Researcher: The surface this nanobody covers is a mostly helical face of a bacterial SCP2 domain-containing protein, with a strand running alongside.

The target sequence is: MKLSFLLFVLFLKLSRAARTHTAFKNYIGTVQLRILIKTADNRWGRVFIFDQGRVLSKSGADHPFDAALVWSDPNTAFKVMLAGTDEATFAAAAGGKVKVEGMAYYIQWFNDAVKLIM

The starting nanobody is: EVQLVESGGGLVQPGGSLRLSCAASGRTPIILFMGWFRQAPGKGRELVASIQGISGYTYYPDSVEGRFTISRDNAKRMVYLQMNSLRAEDTAVYYCAATAIDPDQSLKVYWGQGTQVTVSS

In silico complex, binder last:
Amino acid sequence: MKLSFLLFVLFLKLSRAARTHTAFKNYIGTVQLRILIKTADNRWGRVFIFDQGRVLSKSGADHPFDAALVWSDPNTAFKVMLAGTDEATFAAAAGGKVKVEGMAYYIQWFNDAVKLIM
Amino acid sequence: EVQLVESGGGLVQPGGSLRLSCAASGRTPIILFMGWFRQAPGKGRELVASIQGISGYTYYPDSVEGRFTISRDNAKRMVYLQMNSLRAEDTAVYYCAATAIDPDQSLKVYWGQGTQVTVSS
Repeated sequence: MKLSFLLFVLFLKLSRAARTHTAFKNYIGTVQLRILIKTADNRWGRVFIFDQGRVLSKSGADHPFDAALVWSDPNTAFKVMLAGTDEATFAAAAGGKVKVEGMAYYIQWFNDAVKLIM
Repeated sequence: EVQLVESGGGLVQPGGSLRLSCAASGRTPIILFMGWFRQAPGKGRELVASIQGISGYTYYPDSVEGRFTISRDNAKRMVYLQMNSLRAEDTAVYYCAATAIDPDQSLKVYWGQGTQVTVSS
């Protein structure tokens, strides 16, 4: 599935940045957080685990999390995440295509972390 | 629920400057990012500046890079757009927008009403 591959690539980028990217390393610090990205039907997802300077992940939507970003469908998630632009995120939000579960502040935090490495 | 109100638009000559302001009022959701969009007659809305909610990282498309600057004052609940070296093609209605997570956990976009900027001799 295209979404699952894209989420795996995001993991690789975040994991590399945690070792090599000074601003990203400083931003994530020593936090312990689990951020899940999934589809509303729970068929697709990946949990990103921030653990004291390391970034780990597991595929699938059925994982414990502190916060989750929930996409209406995998095609929308793929298109917006592949585009990587604020314009695409505005459009998805305006269309009611994205929800949050858990602690919303952690989604804000995660979004800013991803933006640092793009 | 958040209300966004723009101000500072007007008529200016080419090469001039304007500073747009966006005041946020009402209940404050968690803001992912805020931005300024513009829409010229007969065209779609385009993003001209954005600022991230925590890091403050800014983004500008090539068409305005080096001329426009977005900033914010969290204490005053204000976002600004400084527009320098204005050109005729910058003529548009400018909109403040926020992508935010509401208390019901929906990701939503809030728009202001728009403020007209006209660059003309």

What does that surface offer?

Modeller: It has a nonpolar patch around F90 and A93, a strand from V98 to V100, and a helix carrying Y105, Q108, D112 and K115. The acidic D86 and E87 sit near the patch. Every structure and binding effect here comes from computation, not measurement. Numbering is sequential along each chain and follows no antibody scheme.

Researcher: What happens with S50->L and K108->Q in the binder?

Modeller: S50 in CDR2 hydrogen-bonds to target D86, while K108 in CDR3 grazes target A93. Predicted binding is about the same, so the start remains the running best. The binder shifts, with L50 against target E87 and F90 and binder Q108 making no lasting contact. New packing may offset the lost hydrogen bonding.

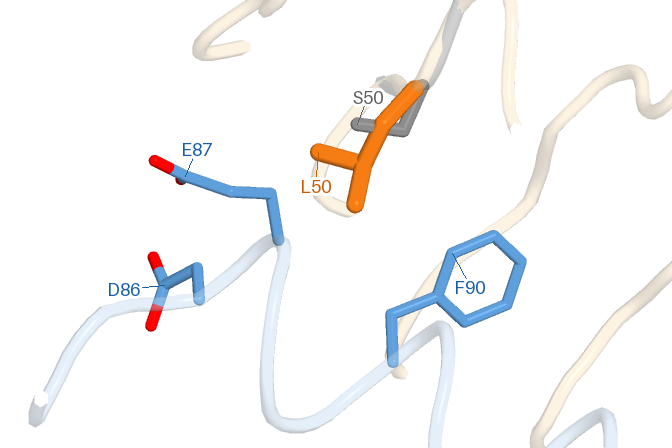
S50->L near target D86, E87 and F90, with the old binder laid onto the new pose (old side chain gray, new orange, target blue). Each close-up shows one of several predicted models, with close polar atoms joined by dashes; the text counts only contacts that most of the models share.

Researcher: And S55->D?

Modeller: S55 in CDR2 hydrogen-bonds to target D112 through both backbone and side chain. Predicted binding is far weaker. No reliable binding arrangement emerges, plausibly because a hydroxyl suited to D112 becomes a negative charge that repels it.

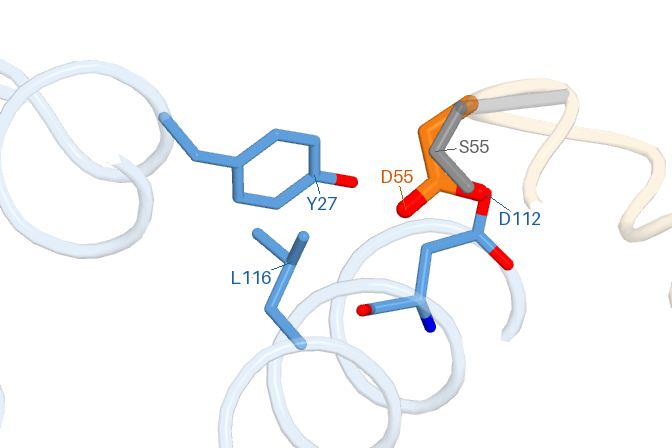
S55->D laid onto the earlier pose, with target Y27, D112 and L116.

Researcher: How about L32->F with Y59->F?

Modeller: L32 in CDR1 rests against target I107 and Q108, and Y59 in CDR2 has no consistent partner. The pair is computed to be favorable and becomes the running best. F32 also reaches target N111, and F59 brushes D86. The larger ring at 32 may fill more space, but neither mutation can be credited separately.

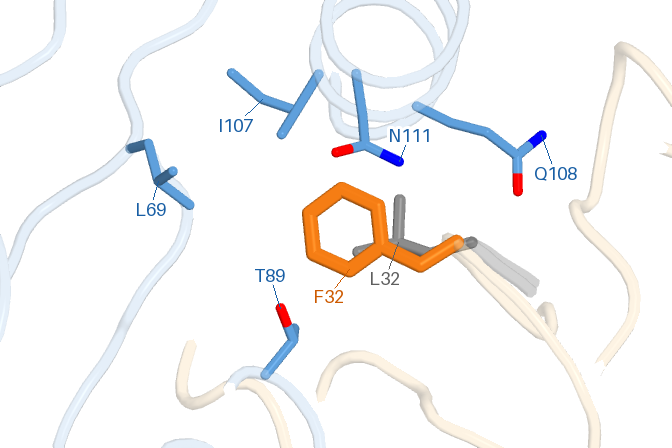
L32->F with target L69, T89, I107, Q108 and N111.

Researcher: What does L107->V do?

Modeller: L107 in CDR3 touches target A93 and V98 and pairs its backbone with that of V98. Predicted binding is stronger, and the mutation is kept. V107 retains those contacts and adds target K99. Valine favors an extended backbone, which may suit this strand pairing.

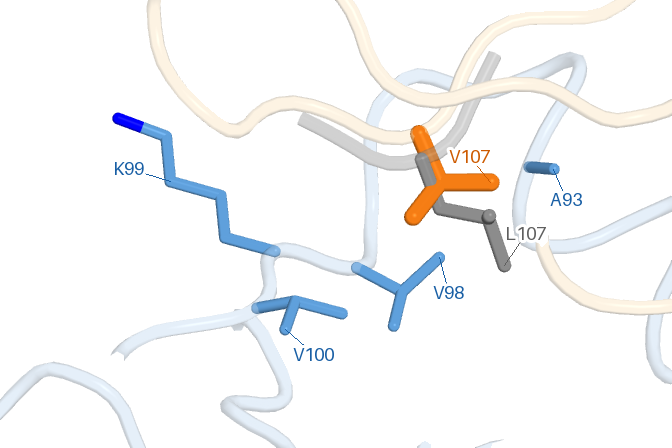
L107->V with target A93, V98, K99 and V100.

Researcher: Suppose position 32 reverts, with F32->L?

Modeller: In the running best, F32 touches target I107 and makes a backbone hydrogen bond to Q108. The reversal is computed to be roughly neutral, so F32 stays. L32 lies against Q108 while other binder residues pick up contacts, suggesting the ring is dispensable here.

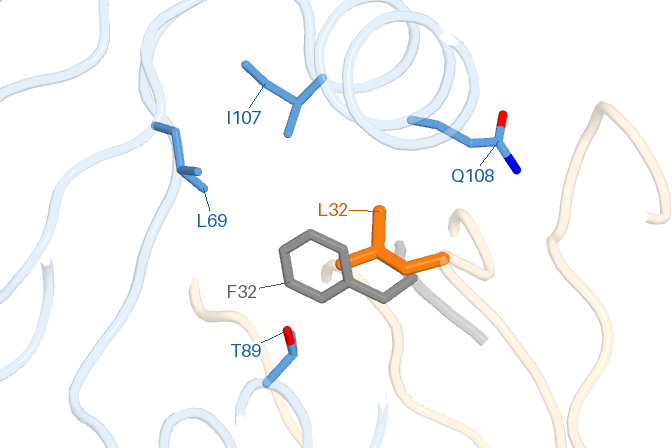
F32->L with target L69, T89, I107 and Q108.

Researcher: What about F33->W and Y57->F?

Modeller: F33 in CDR1 sits against target D86 and F90, and Y57 in CDR2 against K115. This variant is computed to be highly unfavorable. It has no dependable placement on the target. Tryptophan may be too bulky beside F90, though the two effects are not separated.

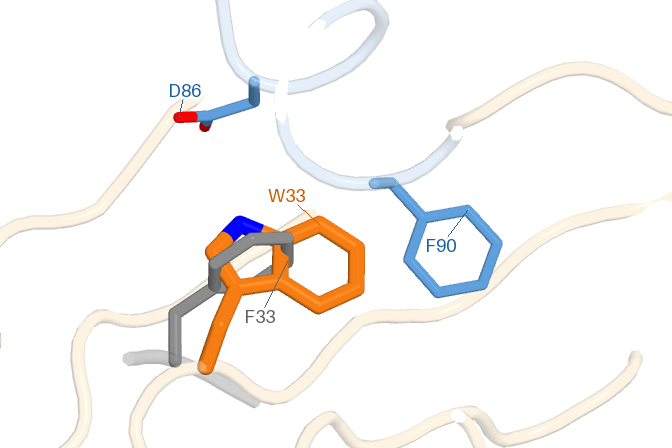
F33->W with target D86 and F90.

Researcher: And S50->G together with Q52->R?

Modeller: Both CDR2 residues hydrogen-bond to target D86, and Q52 also bonds to Q108 and N111. Predicted binding is weaker. G50 only skims target F90, while R52 forms salt bridges with D86 and D112 but approaches the positive K115. The binder moves, and its S55 loses D112. The salt bridges apparently do not repay the disrupted hydrogen bonds.

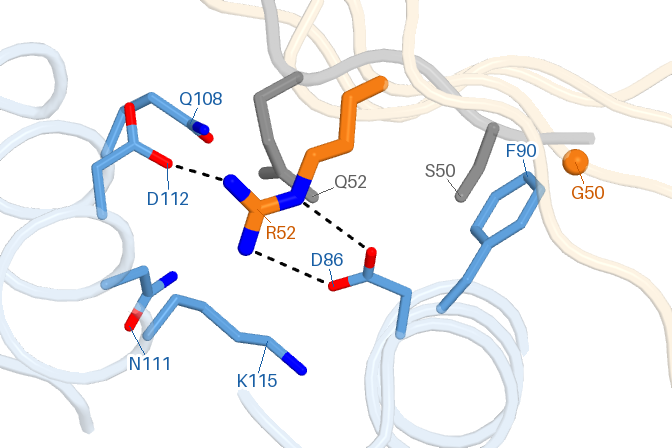
Q52->R and S50->G with target D86, F90, Q108, N111, D112 and K115.

Researcher: How does I101->V fare?

Modeller: I101 in CDR3 contacts target V100. With valine, predicted binding is stronger, giving a new running best. V101 keeps that contact, while binder I31 gains target I107 and Q108, and binder F32 gains N111. The smaller side chain may let CDR1 settle closer.

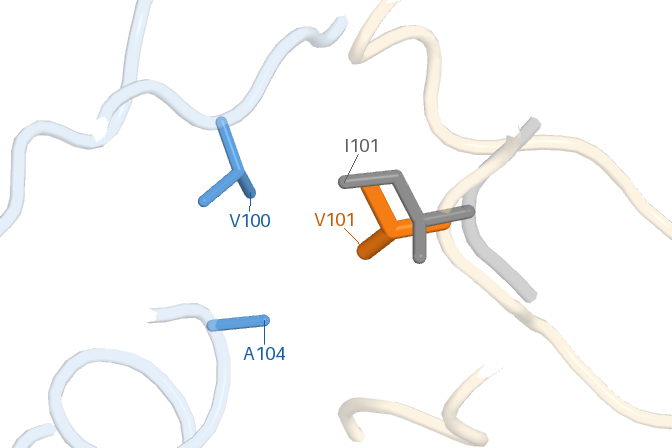
I101->V with target V100 and A104.

Researcher: What comes of T99->I?

Modeller: T99 in CDR3 makes only glancing contact with target A93. The mutation is computed to be unfavorable. I99 meets target T89, F90 and A93, but binder Q52 loses its bond to D86 and binder I31 loses I107. Added bulk here may disturb the fit elsewhere.

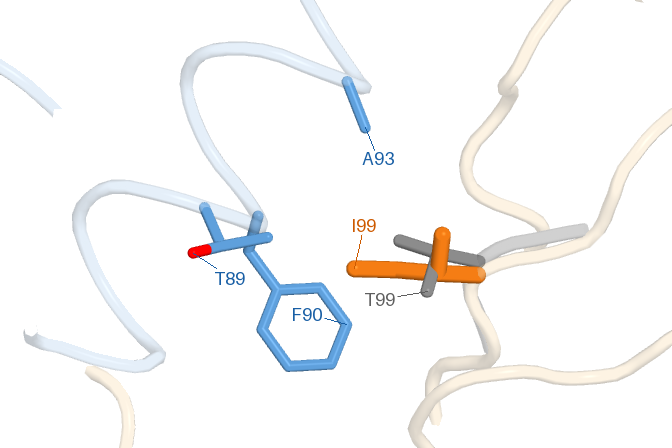
T99->I with target T89, F90 and A93.

Researcher: And I54->T?

Modeller: I54 in CDR2 nestles against target Y105, Q108 and W109, with a backbone hydrogen bond to D112. Predicted binding becomes much weaker. T54 hardly reaches Y105, Q108 and D112, so this partly aromatic site probably needs a larger, nonpolar side chain.

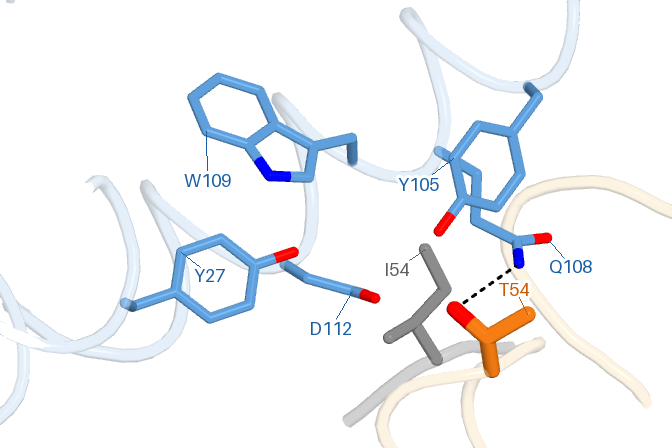
I54->T with target Y27, Y105, Q108, W109 and D112.

Researcher: What if F32->L comes with Q105->Y?

Modeller: F32 now contacts target L69, T89 and N111. Q105 in CDR3 pairs its backbone with target V100 and touches E101. The combination is computed to be strongly unfavorable, and no trustworthy complex results. Since F32->L alone is neutral in an earlier background, suspicion falls on the tyrosine, which might crowd the strand pairing.

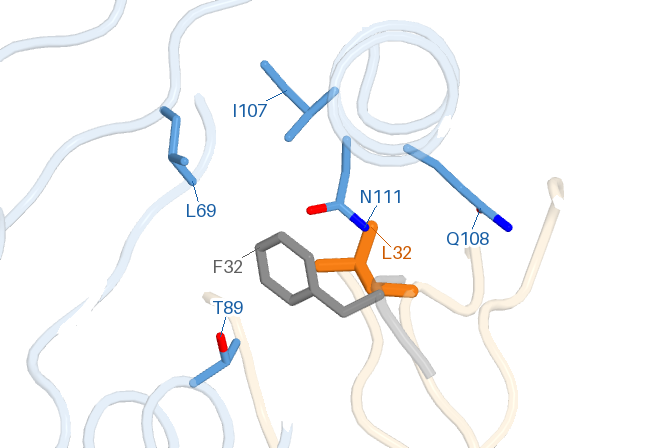
F32->L laid onto the earlier pose, with target L69, T89, I107, Q108 and N111.

Researcher: How about F33->I with Q105->G?

Modeller: F33 still leans on target D86 and F90, and Q105 on the strand at V100 and E101. Predicted binding is stronger, and both mutations carry forward. I33 adds target T89, and G105 keeps the backbone bond to V100 without a side chain. Less bulk may ease the fit, though either mutation could be responsible.

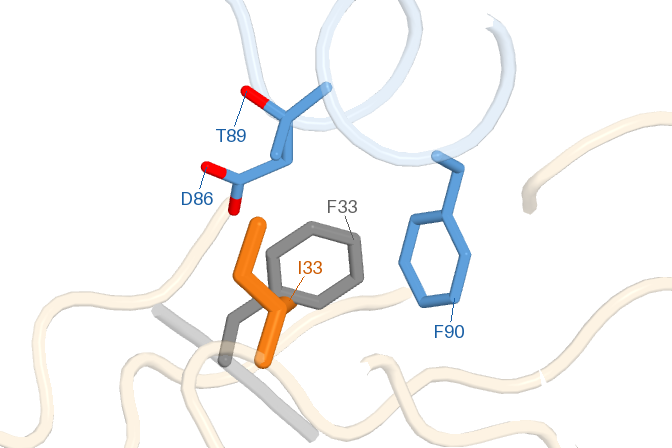
F33->I with target D86, T89 and F90.

Researcher: And G53->S plus Y57->F?

Modeller: In CDR2, G53 lightly touches target Q108 and Y57 lies against K115. Predicted binding is essentially unchanged, and neither is kept. S53 finds no regular partner, while F57 preserves the K115 contact. The tyrosine hydroxyl seems unnecessary, which points toward W33 as the problem in the earlier pair.

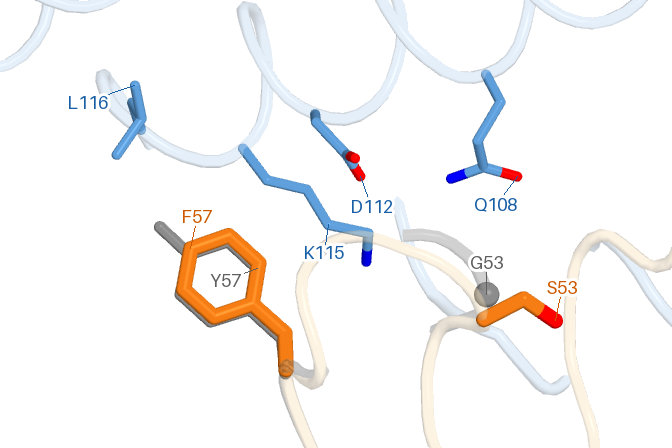
Y57->F and G53->S with target Q108, D112, K115 and L116.

Researcher: What do I30->L and G105->L give?

Modeller: I30 in CDR1 contacts target A104 and Q108, and G105 bonds to the V100 backbone. Together they are computed to be unfavorable. L30 keeps only A104, while L105 retains the bond and adds packing against V100. The lost Q108 contact or renewed bulk at binder position 105 could be the cause.

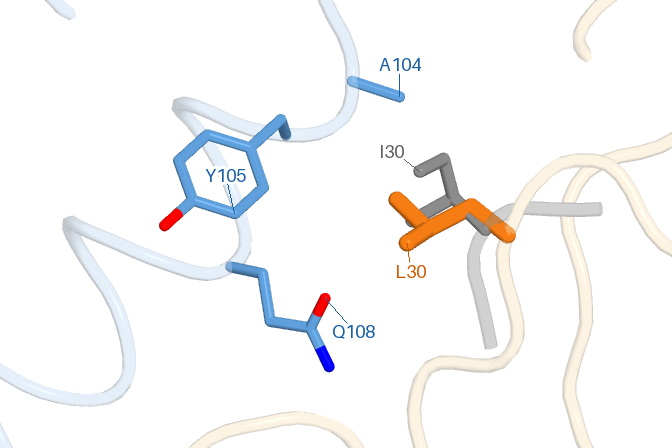
I30->L with target A104, Y105 and Q108.

Researcher: And I30->Y with F32->M?

Modeller: I30 has those same contacts, and F32 now lies against target V100, I107 and Q108. Predicted binding stays about level, so the running best stands. Y30 adds target Y105, whereas M32 only grazes I107 and Q108. A gain and a loss may cancel.

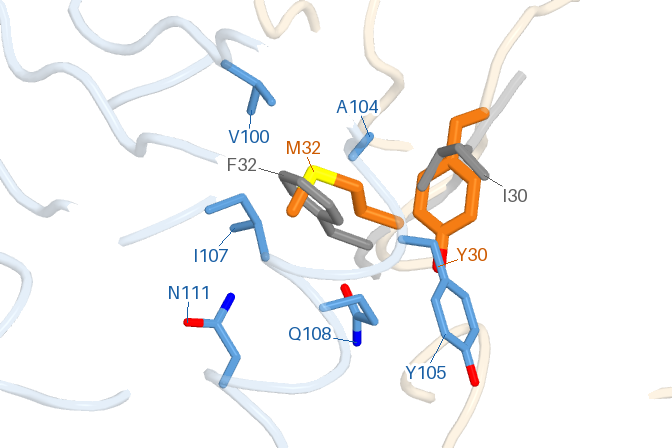
I30->Y and F32->M with target V100, A104, Y105, I107, Q108 and N111.

Researcher: What does T99->W do?

Modeller: T99 currently sits against target F90. Predicted binding is far weaker with tryptophan. W99 contacts T89, F90 and A93, but the binder shifts and CDR1 loses contacts with target A104 and Q108. As with isoleucine, a larger residue here seems to pry other contacts apart.

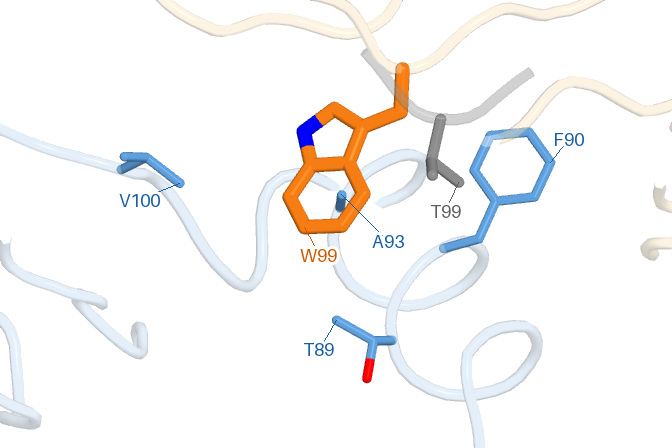
T99->W with target T89, F90, A93 and V100.

Researcher: How about F59->Y?

Modeller: F59 scarcely meets target D86. The mutation is computed to be about neutral, and F59 remains. Y59 touches target E87 and hydrogen-bonds to it, perhaps gaining little because water competes for that bond. Thus neither half of the earlier pair at 32 and 59 matters much when reversed alone in a later design.

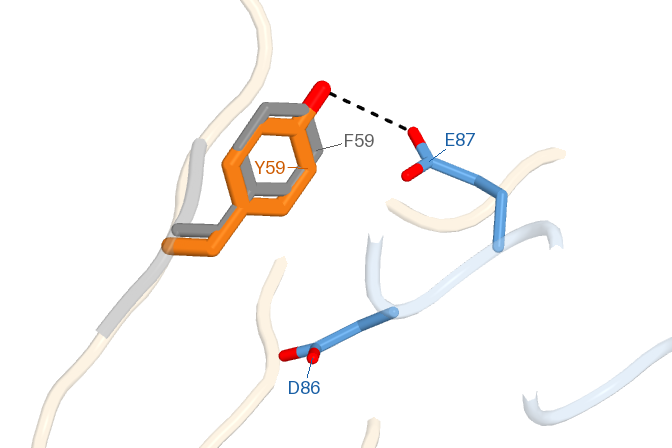
F59->Y with target D86 and E87.

Researcher: And I54->L?

Modeller: I54 at this point contacts target Y105 and Q108. Leucine is computed to be favorable and joins the running best. L54 touches the same residues, and binder T99 gains target A93. The contacts do not clearly explain the improvement, though leucine preserves the nonpolar bulk that threonine lacks.

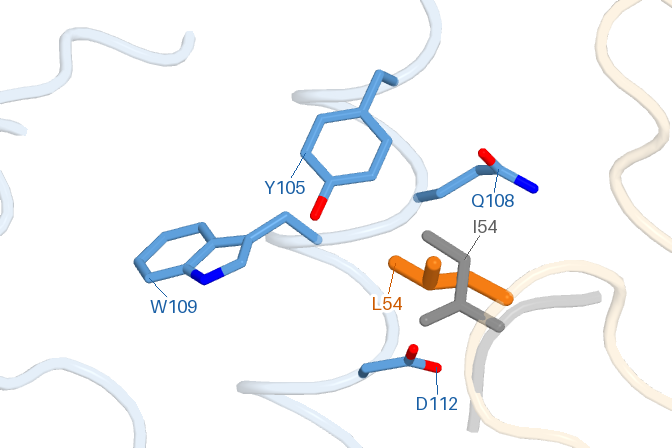
I54->L with target Y105, Q108, W109 and D112.

Researcher: What about V101->L with V107->Y?

Modeller: V101 touches target V100 and A104, while V107 touches V98 and K99 and bonds to the V98 backbone. Predicted binding is much weaker. L101 keeps its partners, and Y107 keeps the bond but trades K99 for A93. Binder T99 loses A93, and binder I30 loses target Q108. Crowding is plausible, since both positions earlier favor the smaller residue, but the blame cannot be divided.

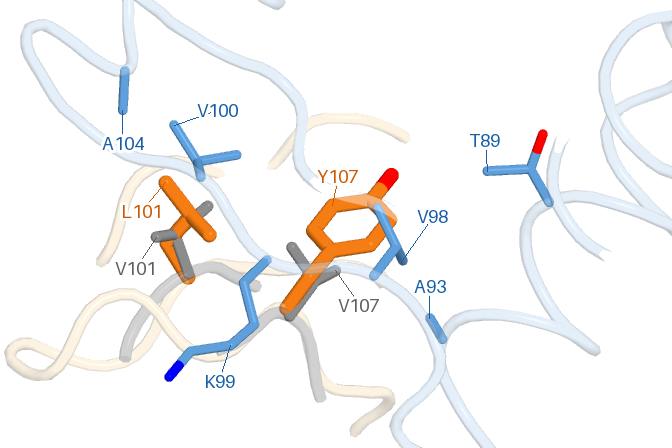
V107->Y and V101->L with target T89, A93, V98, K99, V100 and A104.

Researcher: Which design is best overall?

Modeller: The one carrying L32->F, F33->I, I54->L, Y59->F, I101->V, Q105->G and L107->V. Its predicted binding is far stronger than that of the start, and its interface is modelled with confidence.

Its sequence is: EVQLVESGGGLVQPGGSLRLSCAASGRTPIIFIMGWFRQAPGKGRELVASIQGLSGYTFYPDSVEGRFTISRDNAKRMVYLQMNSLRAEDTAVYYCAATAVDPDGSVKVYWGQGTQVTVSS

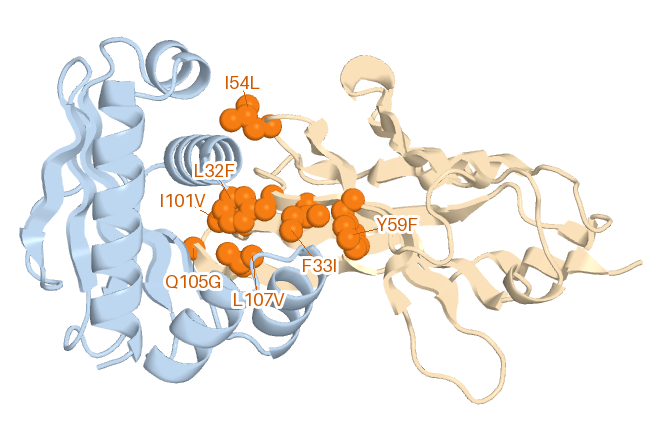
The final complex, with the target pale blue, the binder pale orange and side chains that differ from the start as orange spheres.

Researcher: So what does this target want from a binder?

Modeller: The predictions favor a compact CDR3 whose backbone at 105 and 107 pairs with target V100 and V98. Valine suits binder positions 101 and 107, and threonine suits 99. Target F90 is covered by binder I33, F37, A97, T99 and V109, although I33 and G105 are supported only as a pair.

In CDR2, they favor neutral hydrogen-bond donors facing the target's acids, with S50 and Q52 at D86 and S55 at D112. Binder position 54 does best with nonpolar leucine against target Y105 and Q108. Binder residues 30 to 32 cover the same helix, and positions 32, 57 and 59 tolerate conservative changes.

The predictions disfavor a negative charge at binder position 55, a small polar residue at 54 and extra bulk at 99. Paired mutations also caution against larger side chains at 33, 101, 105 and 107, and against replacing the donors at 50 and 52. A new local contact seems worth little if it displaces the rest of the interface.